Engineer: Which surface of the archaeal tRNA (cytidine(56)-2'-O)-methyltransferase does this 66-residue minibinder cover?

Target: MKKIEIFRINHRKKRDPRLTTHLCLAARAFGASAVYYSGERDLQLEKSVNDVTKHWGGPFKIKFIPKERSFVKNYRGTKIHLTMYGEPFNKKLIPLRATRYPLLIIVGGPKVPPWIYSICDYNLSVTSQPHSEVSALAVFLHELQSGKELNKQFKGGKLKIVPQKSGKKMVRQIPFK

Starting binder: RYKNDEDAKKLNDADKEEFIRLRNRLYHALPPELLADDDGEDSPPWQAVQRVLHAFARERIPGLAR

Predicted structure:
């Protein structure tokens, strides 16, 4: 199974903490194994995301990348930039599903530097309408994996949902030390 | 020719997929130290890797041979 990783460009500690947190939660829930981010180092973000993995299971990691251009340029895999200005993503699903090499999915806000467009193998849109990078990522991950990620089991969590026809049920598990 | 990365973006879909496949194969065959984290294009090892990639790509991909 190939590795799917996310790179969030230019995280701003005061302006983006909720948005980047939601991106990490979506990445984790929909089958990505890591989020890398650049911009401002944000230890509170890292703690919040790591706490979710601790309570709900993993593996999943978040990592700050101080040299973003070098990281993306030297990535050993296929690089996909999600942008409303890109080609429709559905036309590229066949080669992206077929590759055995890792995928790096790059997302950013409205001020993505031009070198991202140049260095990425694909610039793809999830519709050309304005919406969130979180929704773009979720739809893209789901289609990339043909929905198989919805059944992923997470290891080592303290909490587990027991699905119900009606109401709520959650069980607590004894964590490993 | 230093324009190969821009020329690769002009390739048809099949040739582009082959270029990406060749690059991924080369990158996975190399010791990680040759792709060491620096400012990139000025690194002699990285430049050597790029020269090899583009030489193989020109030989195998019709759109780059023009």
């Amino acid at each position: 199974m190939k590795k799917i990783e996310i790179f969030r460009i230019n995280h701003r500690k005061k302006r983006d903490p909720r948005l980047t947190t939601h991106l990490c939660l979506a990445a984790r829930a929909f089958g990505a194994s890591a989020v890398y981010y650049s911009g401002e180092r944000d230890l509170q973000l890292e703690k919040s995301v790591n706490d979710v993995t601790k309570h709900w299971g993993g593996p999943f990691k978040i990592k700050f990348i101080p040299k973003e251009r070098s990281f993306v340029k030297n990535y050993r895999g296929t690089k996909i930039h999600l942008t409303m200005y890109g080609e429709p993503f559905n036309k590229k699903l066949i080669p992206l599903r077929a590759t055995r090499y890792p995928l790096l999915i790059i997302v950013g806000g409205p001020k993505v530097p031009p070198w991202i467009y140049s260095i990425c193998d694909y610039n793809l849109s999830v519709t050309s309408q304005p919406h969130s990078e979180v929704s773009a990522l979720a739809v893209f991950l789901h289609e990339l994996q043909s929905g198989k990620e919805l059944n992923k089991q997470f290891k080592g969590g303290k909490l587990k949902i027991v699905p119900q026809k009606s109401g709520k049920k959650m069980v607590r598990q004894i964590p490993f030390k | 020719r230093y324009k190969n990365d821009e020329d690769a973006k002009k390739l048809n879909d099949a040739d582009k997929e082959e270029f990406i496949r060749l690059r991924n194969r080369l990158y996975h065959a190399l010791p990680p130290e040759l792709l060491a984290d620096d400012d990139g294009e000025d690194s002699p090892p990285w430049q050597a890797v790029q020269r090899v990639l583009h030489a193989f790509a020109r030989e195998r991909i019709p759109g780059l041979a023009r």

Analyst: The binder's second helix lies across target strand residues Thr78 and Tyr122, reaching nearby Lys92, Pro95 and Asp121. Its first helix meets target Ser118, and a loop runs past target Asn74 and Arg76. All structures and binding effects here are computed, not measured, and may be mistaken. Each trial makes swaps in the template, the best binder so far.

Engineer: What does aspartate in place of Leu35 do?

Analyst: Predicted binding is stronger. In the binder's loop, leucine rests against target Arg76 and hydrogen-bonds through its backbone to Asn74. Aspartate trades these contacts for a salt bridge with Arg76, which plausibly suits that positive residue better. The swap enters the template.

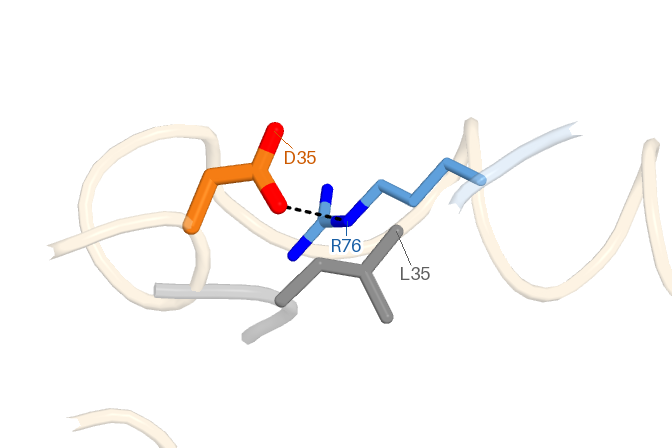
Aspartate in place of Leu35 beside target Arg76, with the old side chain gray, the new one orange and target residues blue. Dashes in these pictures mark polar contacts in a single prediction; some don't hold up in repeat predictions, and the text doesn't count them.

Engineer: And alanine in place of His28, with aspartate in place of Glu33?

Analyst: The calculation favors the pair, and both carry forward. On the second helix, alanine gives up histidine's contacts with target Arg76 and only grazes Tyr101. Loop position 33 has no lasting contact either way. Elsewhere, binder Tyr2 gains packing against target Trp115 and Ser118, which may outweigh the losses, but neither swap can be credited alone.

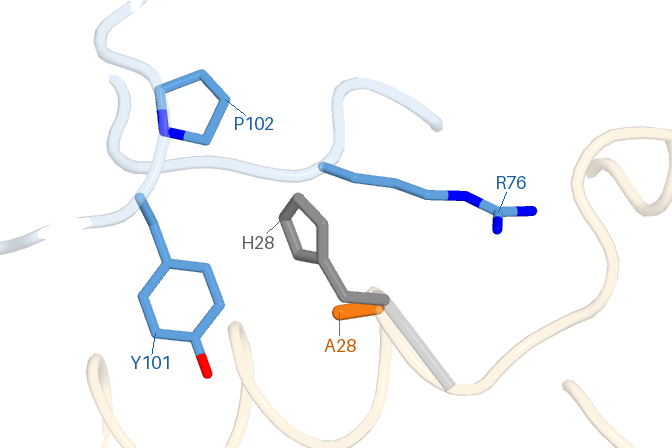
Alanine in place of His28, near target Arg76, Tyr101 and Pro102.

Engineer: How about proline in place of Leu30 and valine in place of Pro32?

Analyst: Computed binding goes down sharply, and no reliable bound arrangement emerges. In the template's loop, Leu30 makes a backbone hydrogen bond to target Arg76, which Pro32 only brushes. Proline restricts the backbone and lacks an amide hydrogen, so relocating it may distort the loop.

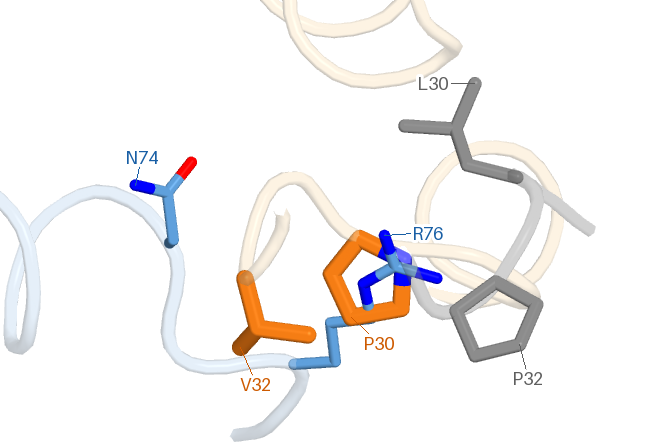
Proline in place of Leu30 and valine in place of Pro32, near target Asn74 and Arg76.

Engineer: What about alanine in place of Lys16 and glutamate in place of Pro32?

Analyst: Predicted binding is weaker. From the second helix, lysine hydrogen-bonds to the backbone of target Asp121 and lies against Tyr122. Alanine reaches neither, while position 32 still just skims target Arg76. The shortened side chain is the likelier cause, though this trial cannot separate the two.

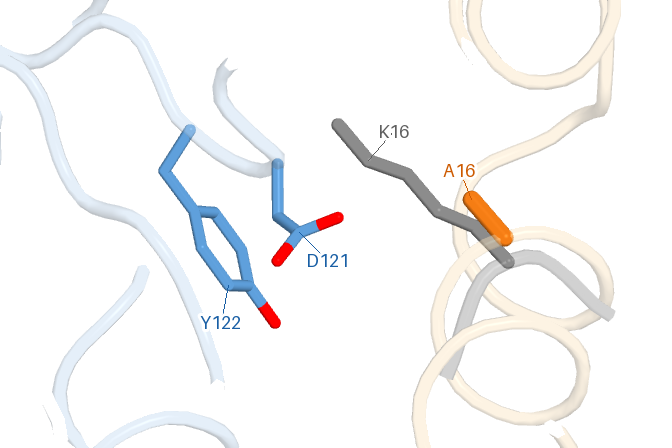
Alanine in place of Lys16, near target Asp121 and Tyr122.

Engineer: Isoleucine in place of Glu6, together with valine in place of Leu30?

Analyst: The calculation strongly disfavors them. On the first helix, isoleucine still touches target Ser118 but cannot make glutamate's hydrogen bond to it. In the loop, binder positions 30 and 31 both lose their backbone hydrogen bonds to target Arg76. Contacts gained along the second helix apparently fail to compensate.

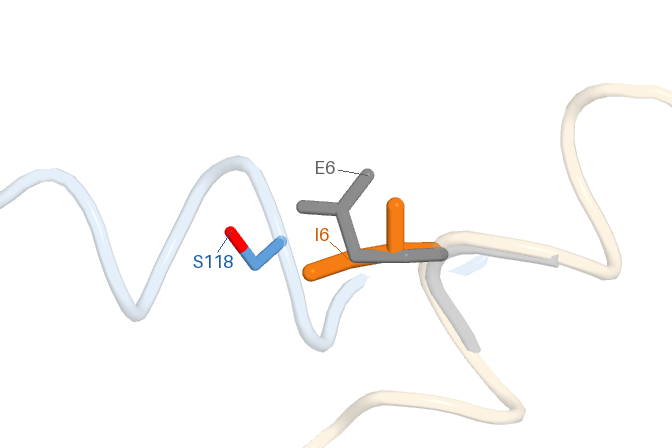
Isoleucine in place of Glu6, beside target Ser118.

Engineer: What happens with valine in place of Ala8?

Analyst: It is predicted to diminish binding greatly. Neither residue at this first-helix position holds onto the target, so direct contacts do not explain it. Binder Tyr2 does lose its packing against target Trp115, Ser118 and Ile119. Valine suits helices less well than alanine and may unsettle that end of the binder.

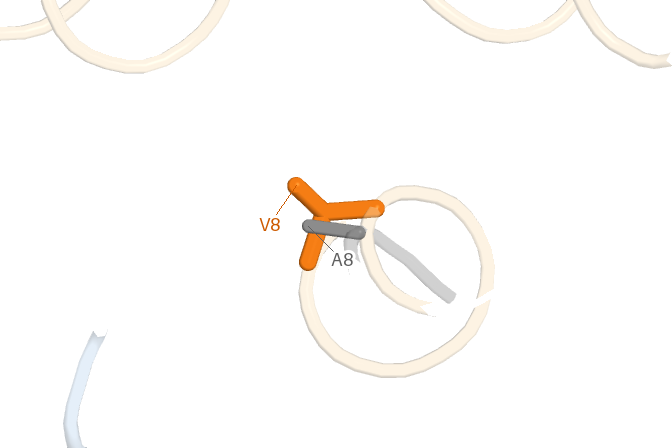
Valine in place of Ala8, with no target residue near enough to show.

Engineer: And aspartate in place of Tyr27?

Analyst: Predicted binding is far weaker, with no dependable model of the complex. This second-helix tyrosine lies against target Arg76 and bonds to it through the backbone. Aspartate offers a complementary charge, but the broad ring probably matters more here.

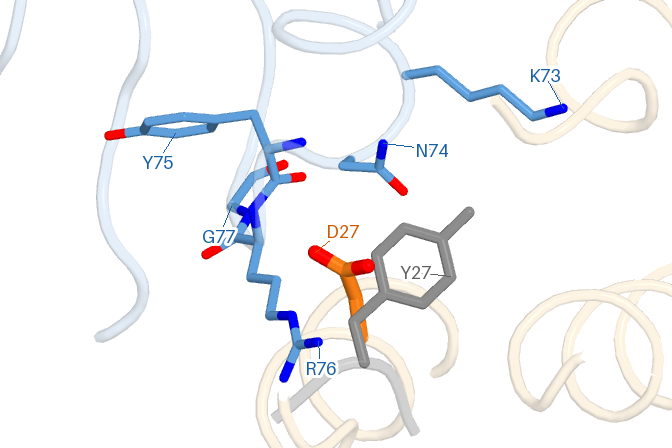
Aspartate in place of Tyr27, near the target stretch from Lys73 to Gly77.

Engineer: What does lysine in place of Glu17 give?

Analyst: Computed binding drops steeply, and the binder's placement becomes uncertain. Glutamate, on the second helix, sits against target Pro95. That contact alone hardly explains the loss, though reversing the charge in the neighborhood of target Lys92 may introduce repulsion.

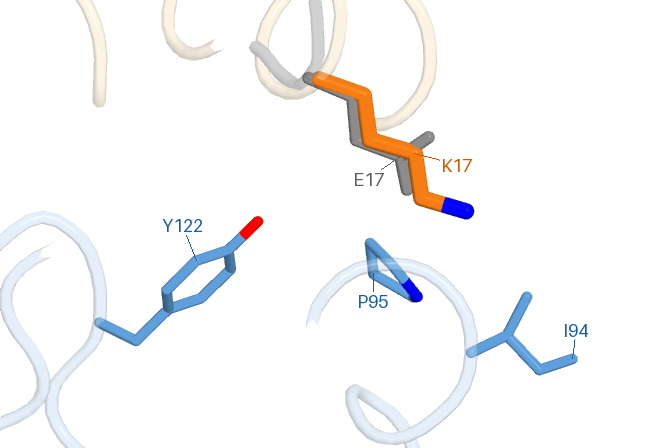
Lysine in place of Glu17, near target Ile94, Pro95 and Tyr122.

Engineer: Arginine in place of Tyr2, plus tyrosine in place of Leu34?

Analyst: This pair is heavily disfavored by the calculation. Near the binder's tip, Tyr2 nestles against target Trp115, Ser118 and Ile119, whereas arginine finds no stable partner. Loop position 34 makes only glancing contact before and after. Losing an aromatic ring from that largely nonpolar patch is the probable cost.

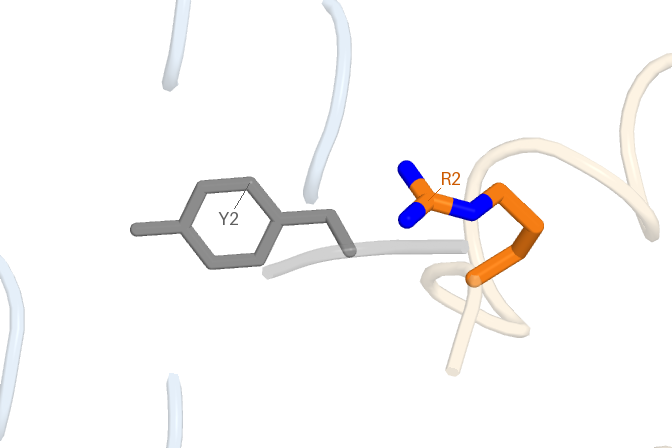
Arginine in place of Tyr2, with no target residue near enough to show.

Engineer: How do proline in place of Asp13 and lysine in place of Ile20 fare?

Analyst: They are predicted to diminish binding severely, leaving no trustworthy pose. In the template's second helix, Asp13 forms a salt bridge with target Lys92, and Ile20 fits against target Thr78, Asp121 and Tyr122. Proline removes the charge and may disturb the helix, while lysine puts a charge into a packed site. Either could be responsible.

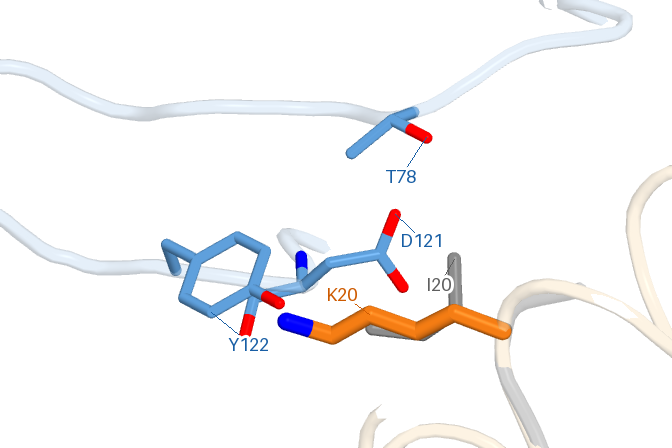
Lysine in place of Ile20, near target Thr78, Asp121 and Tyr122.

Engineer: What about arginine in place of Lys16 and glutamine in place of Asn24?

Analyst: Predicted binding is much weaker, and the binder shifts. Arginine keeps the bond to target Asp121 but loses Tyr122. Further along the second helix, glutamine loses asparagine's hydrogen bond to target Thr78 and touches Arg100 instead of Tyr101. The chemistry is similar, so the extra length may be the problem.

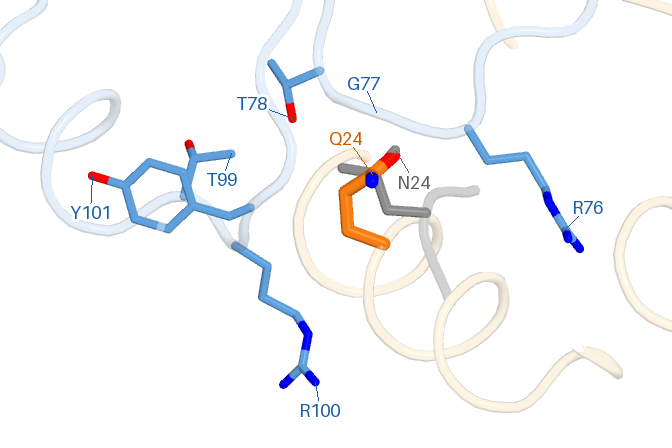
Glutamine in place of Asn24, near target Gly77, Thr78, Arg100 and Tyr101.

Engineer: And glutamate in place of Asp5, with histidine in place of Lys16?

Analyst: Computed binding goes up, and both swaps join the template. Histidine preserves lysine's contacts with target Asp121 and Tyr122. On the first helix, glutamate still touches target Ile119, but unlike aspartate it does not hold its negative charge close to Asp121. Reduced repulsion may help, although neither swap is tested alone.

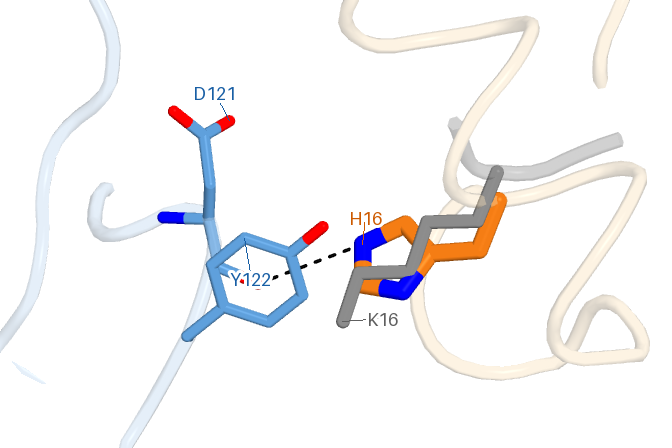
Histidine in place of Lys16, near target Asp121 and Tyr122.

Engineer: What does threonine in place of Leu30 do?

Analyst: The calculation disfavors it. The backbone bond from position 30 to target Arg76 survives, but binder Pro31 and Ala36 lose theirs to target Arg76 and Asn74, respectively, even as binder Asp33 gains contacts. Like valine, threonine branches close to the backbone, which may reshape the loop.

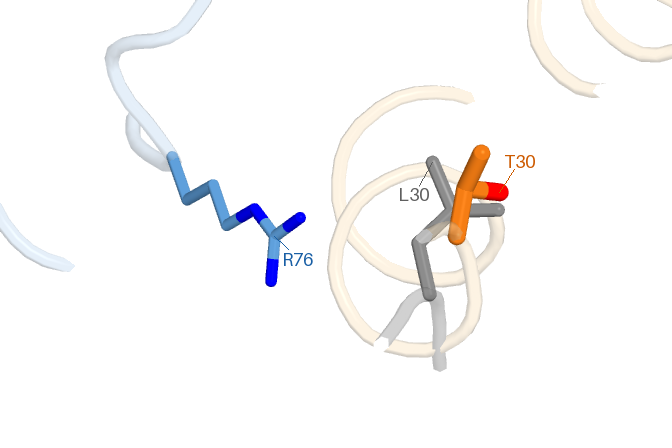
Threonine in place of Leu30, beside target Arg76.

Engineer: Threonine in place of Ile20, along with glutamate in place of Asp37?

Analyst: Computed binding goes down. Threonine retains isoleucine's contact with target Asp121 but loses Tyr122. Loop position 37 exchanges a faint touch on target Ser70 for a backbone hydrogen bond to Lys73. The lost nonpolar packing plausibly outweighs that gain.

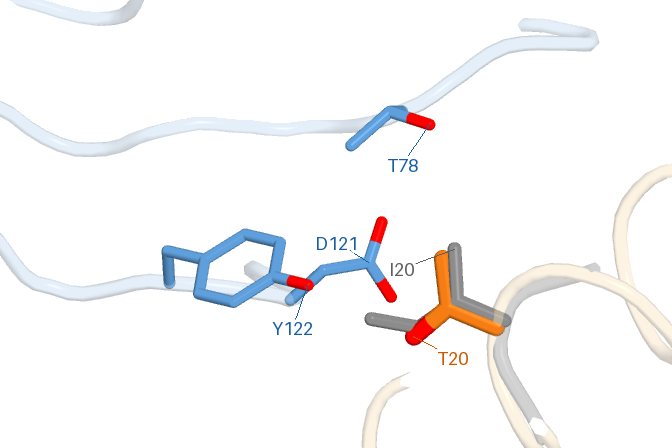
Threonine in place of Ile20, near target Thr78, Asp121 and Tyr122.

Engineer: How about leucine in place of Glu5 and arginine in place of Asn24?

Analyst: Predicted binding is far weaker. Leucine keeps the contact with target Ile119. Arginine still bonds to target Thr78 and adds bonds to the backbone of Arg100 and Tyr101, though asparagine's packing against Tyr101 disappears. These contacts do not readily explain so large a decline.

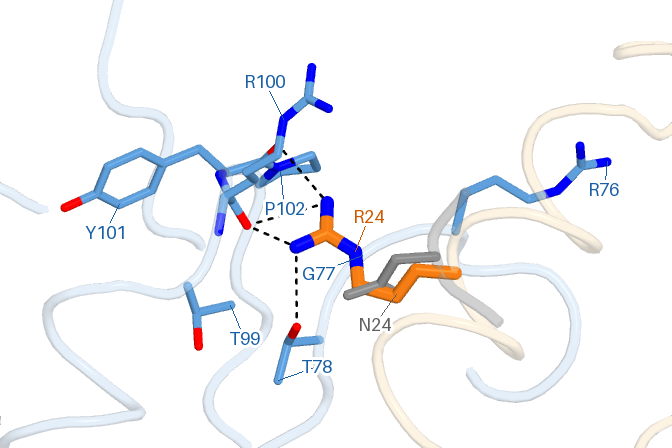
Arginine in place of Asn24, near target Gly77, Thr78, Arg100 and Tyr101.

Engineer: Which design comes out best overall?

Analyst: The one with glutamate in place of Asp5, histidine in place of Lys16, alanine in place of His28, and aspartate in place of both Glu33 and Leu35. Its predicted binding is far stronger than the starting binder's, and its interface is modelled with confidence.

Final binder: RYKNEEDAKKLNDADHEEFIRLRNRLYAALPPDLDADDDGEDSPPWQAVQRVLHAFARERIPGLAR

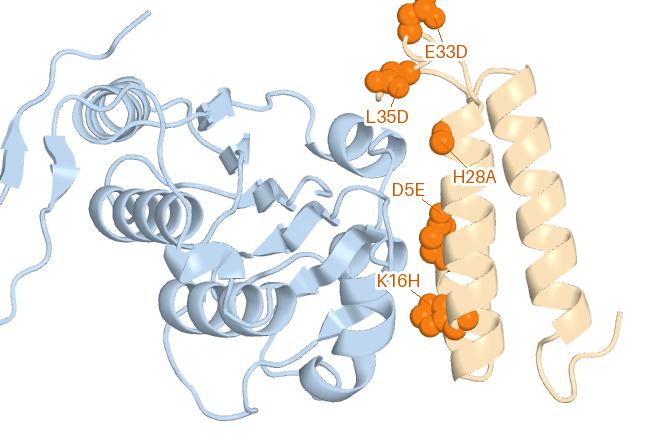
The whole final complex, with the target pale blue, the binder pale orange and side chains that differ from the start as orange spheres.

Engineer: So what does this target want from a binder?

Analyst: The predictions favor a second helix with nonpolar Ile20 against target Tyr122, compact Asn24 bonding to target Thr78, and aromatic Tyr27 against target Arg76. They also favor acidic residues at binder positions 13 and 17, and a side chain at 16, such as histidine, that reaches both target Asp121 and Tyr122.

On the flanks, they favor binder Tyr2 on the target's Trp115 patch, Glu6 bonding to target Ser118, and a loop containing Leu30 and Asp35 whose backbone engages target Asn74 and Arg76. Many of these preferences are inferred from paired swaps. With that caution, the predictions argue against longer side chains at binder position 24, polar ones at 20, lysine at 17, valine at 8, and proline, valine or threonine at 30.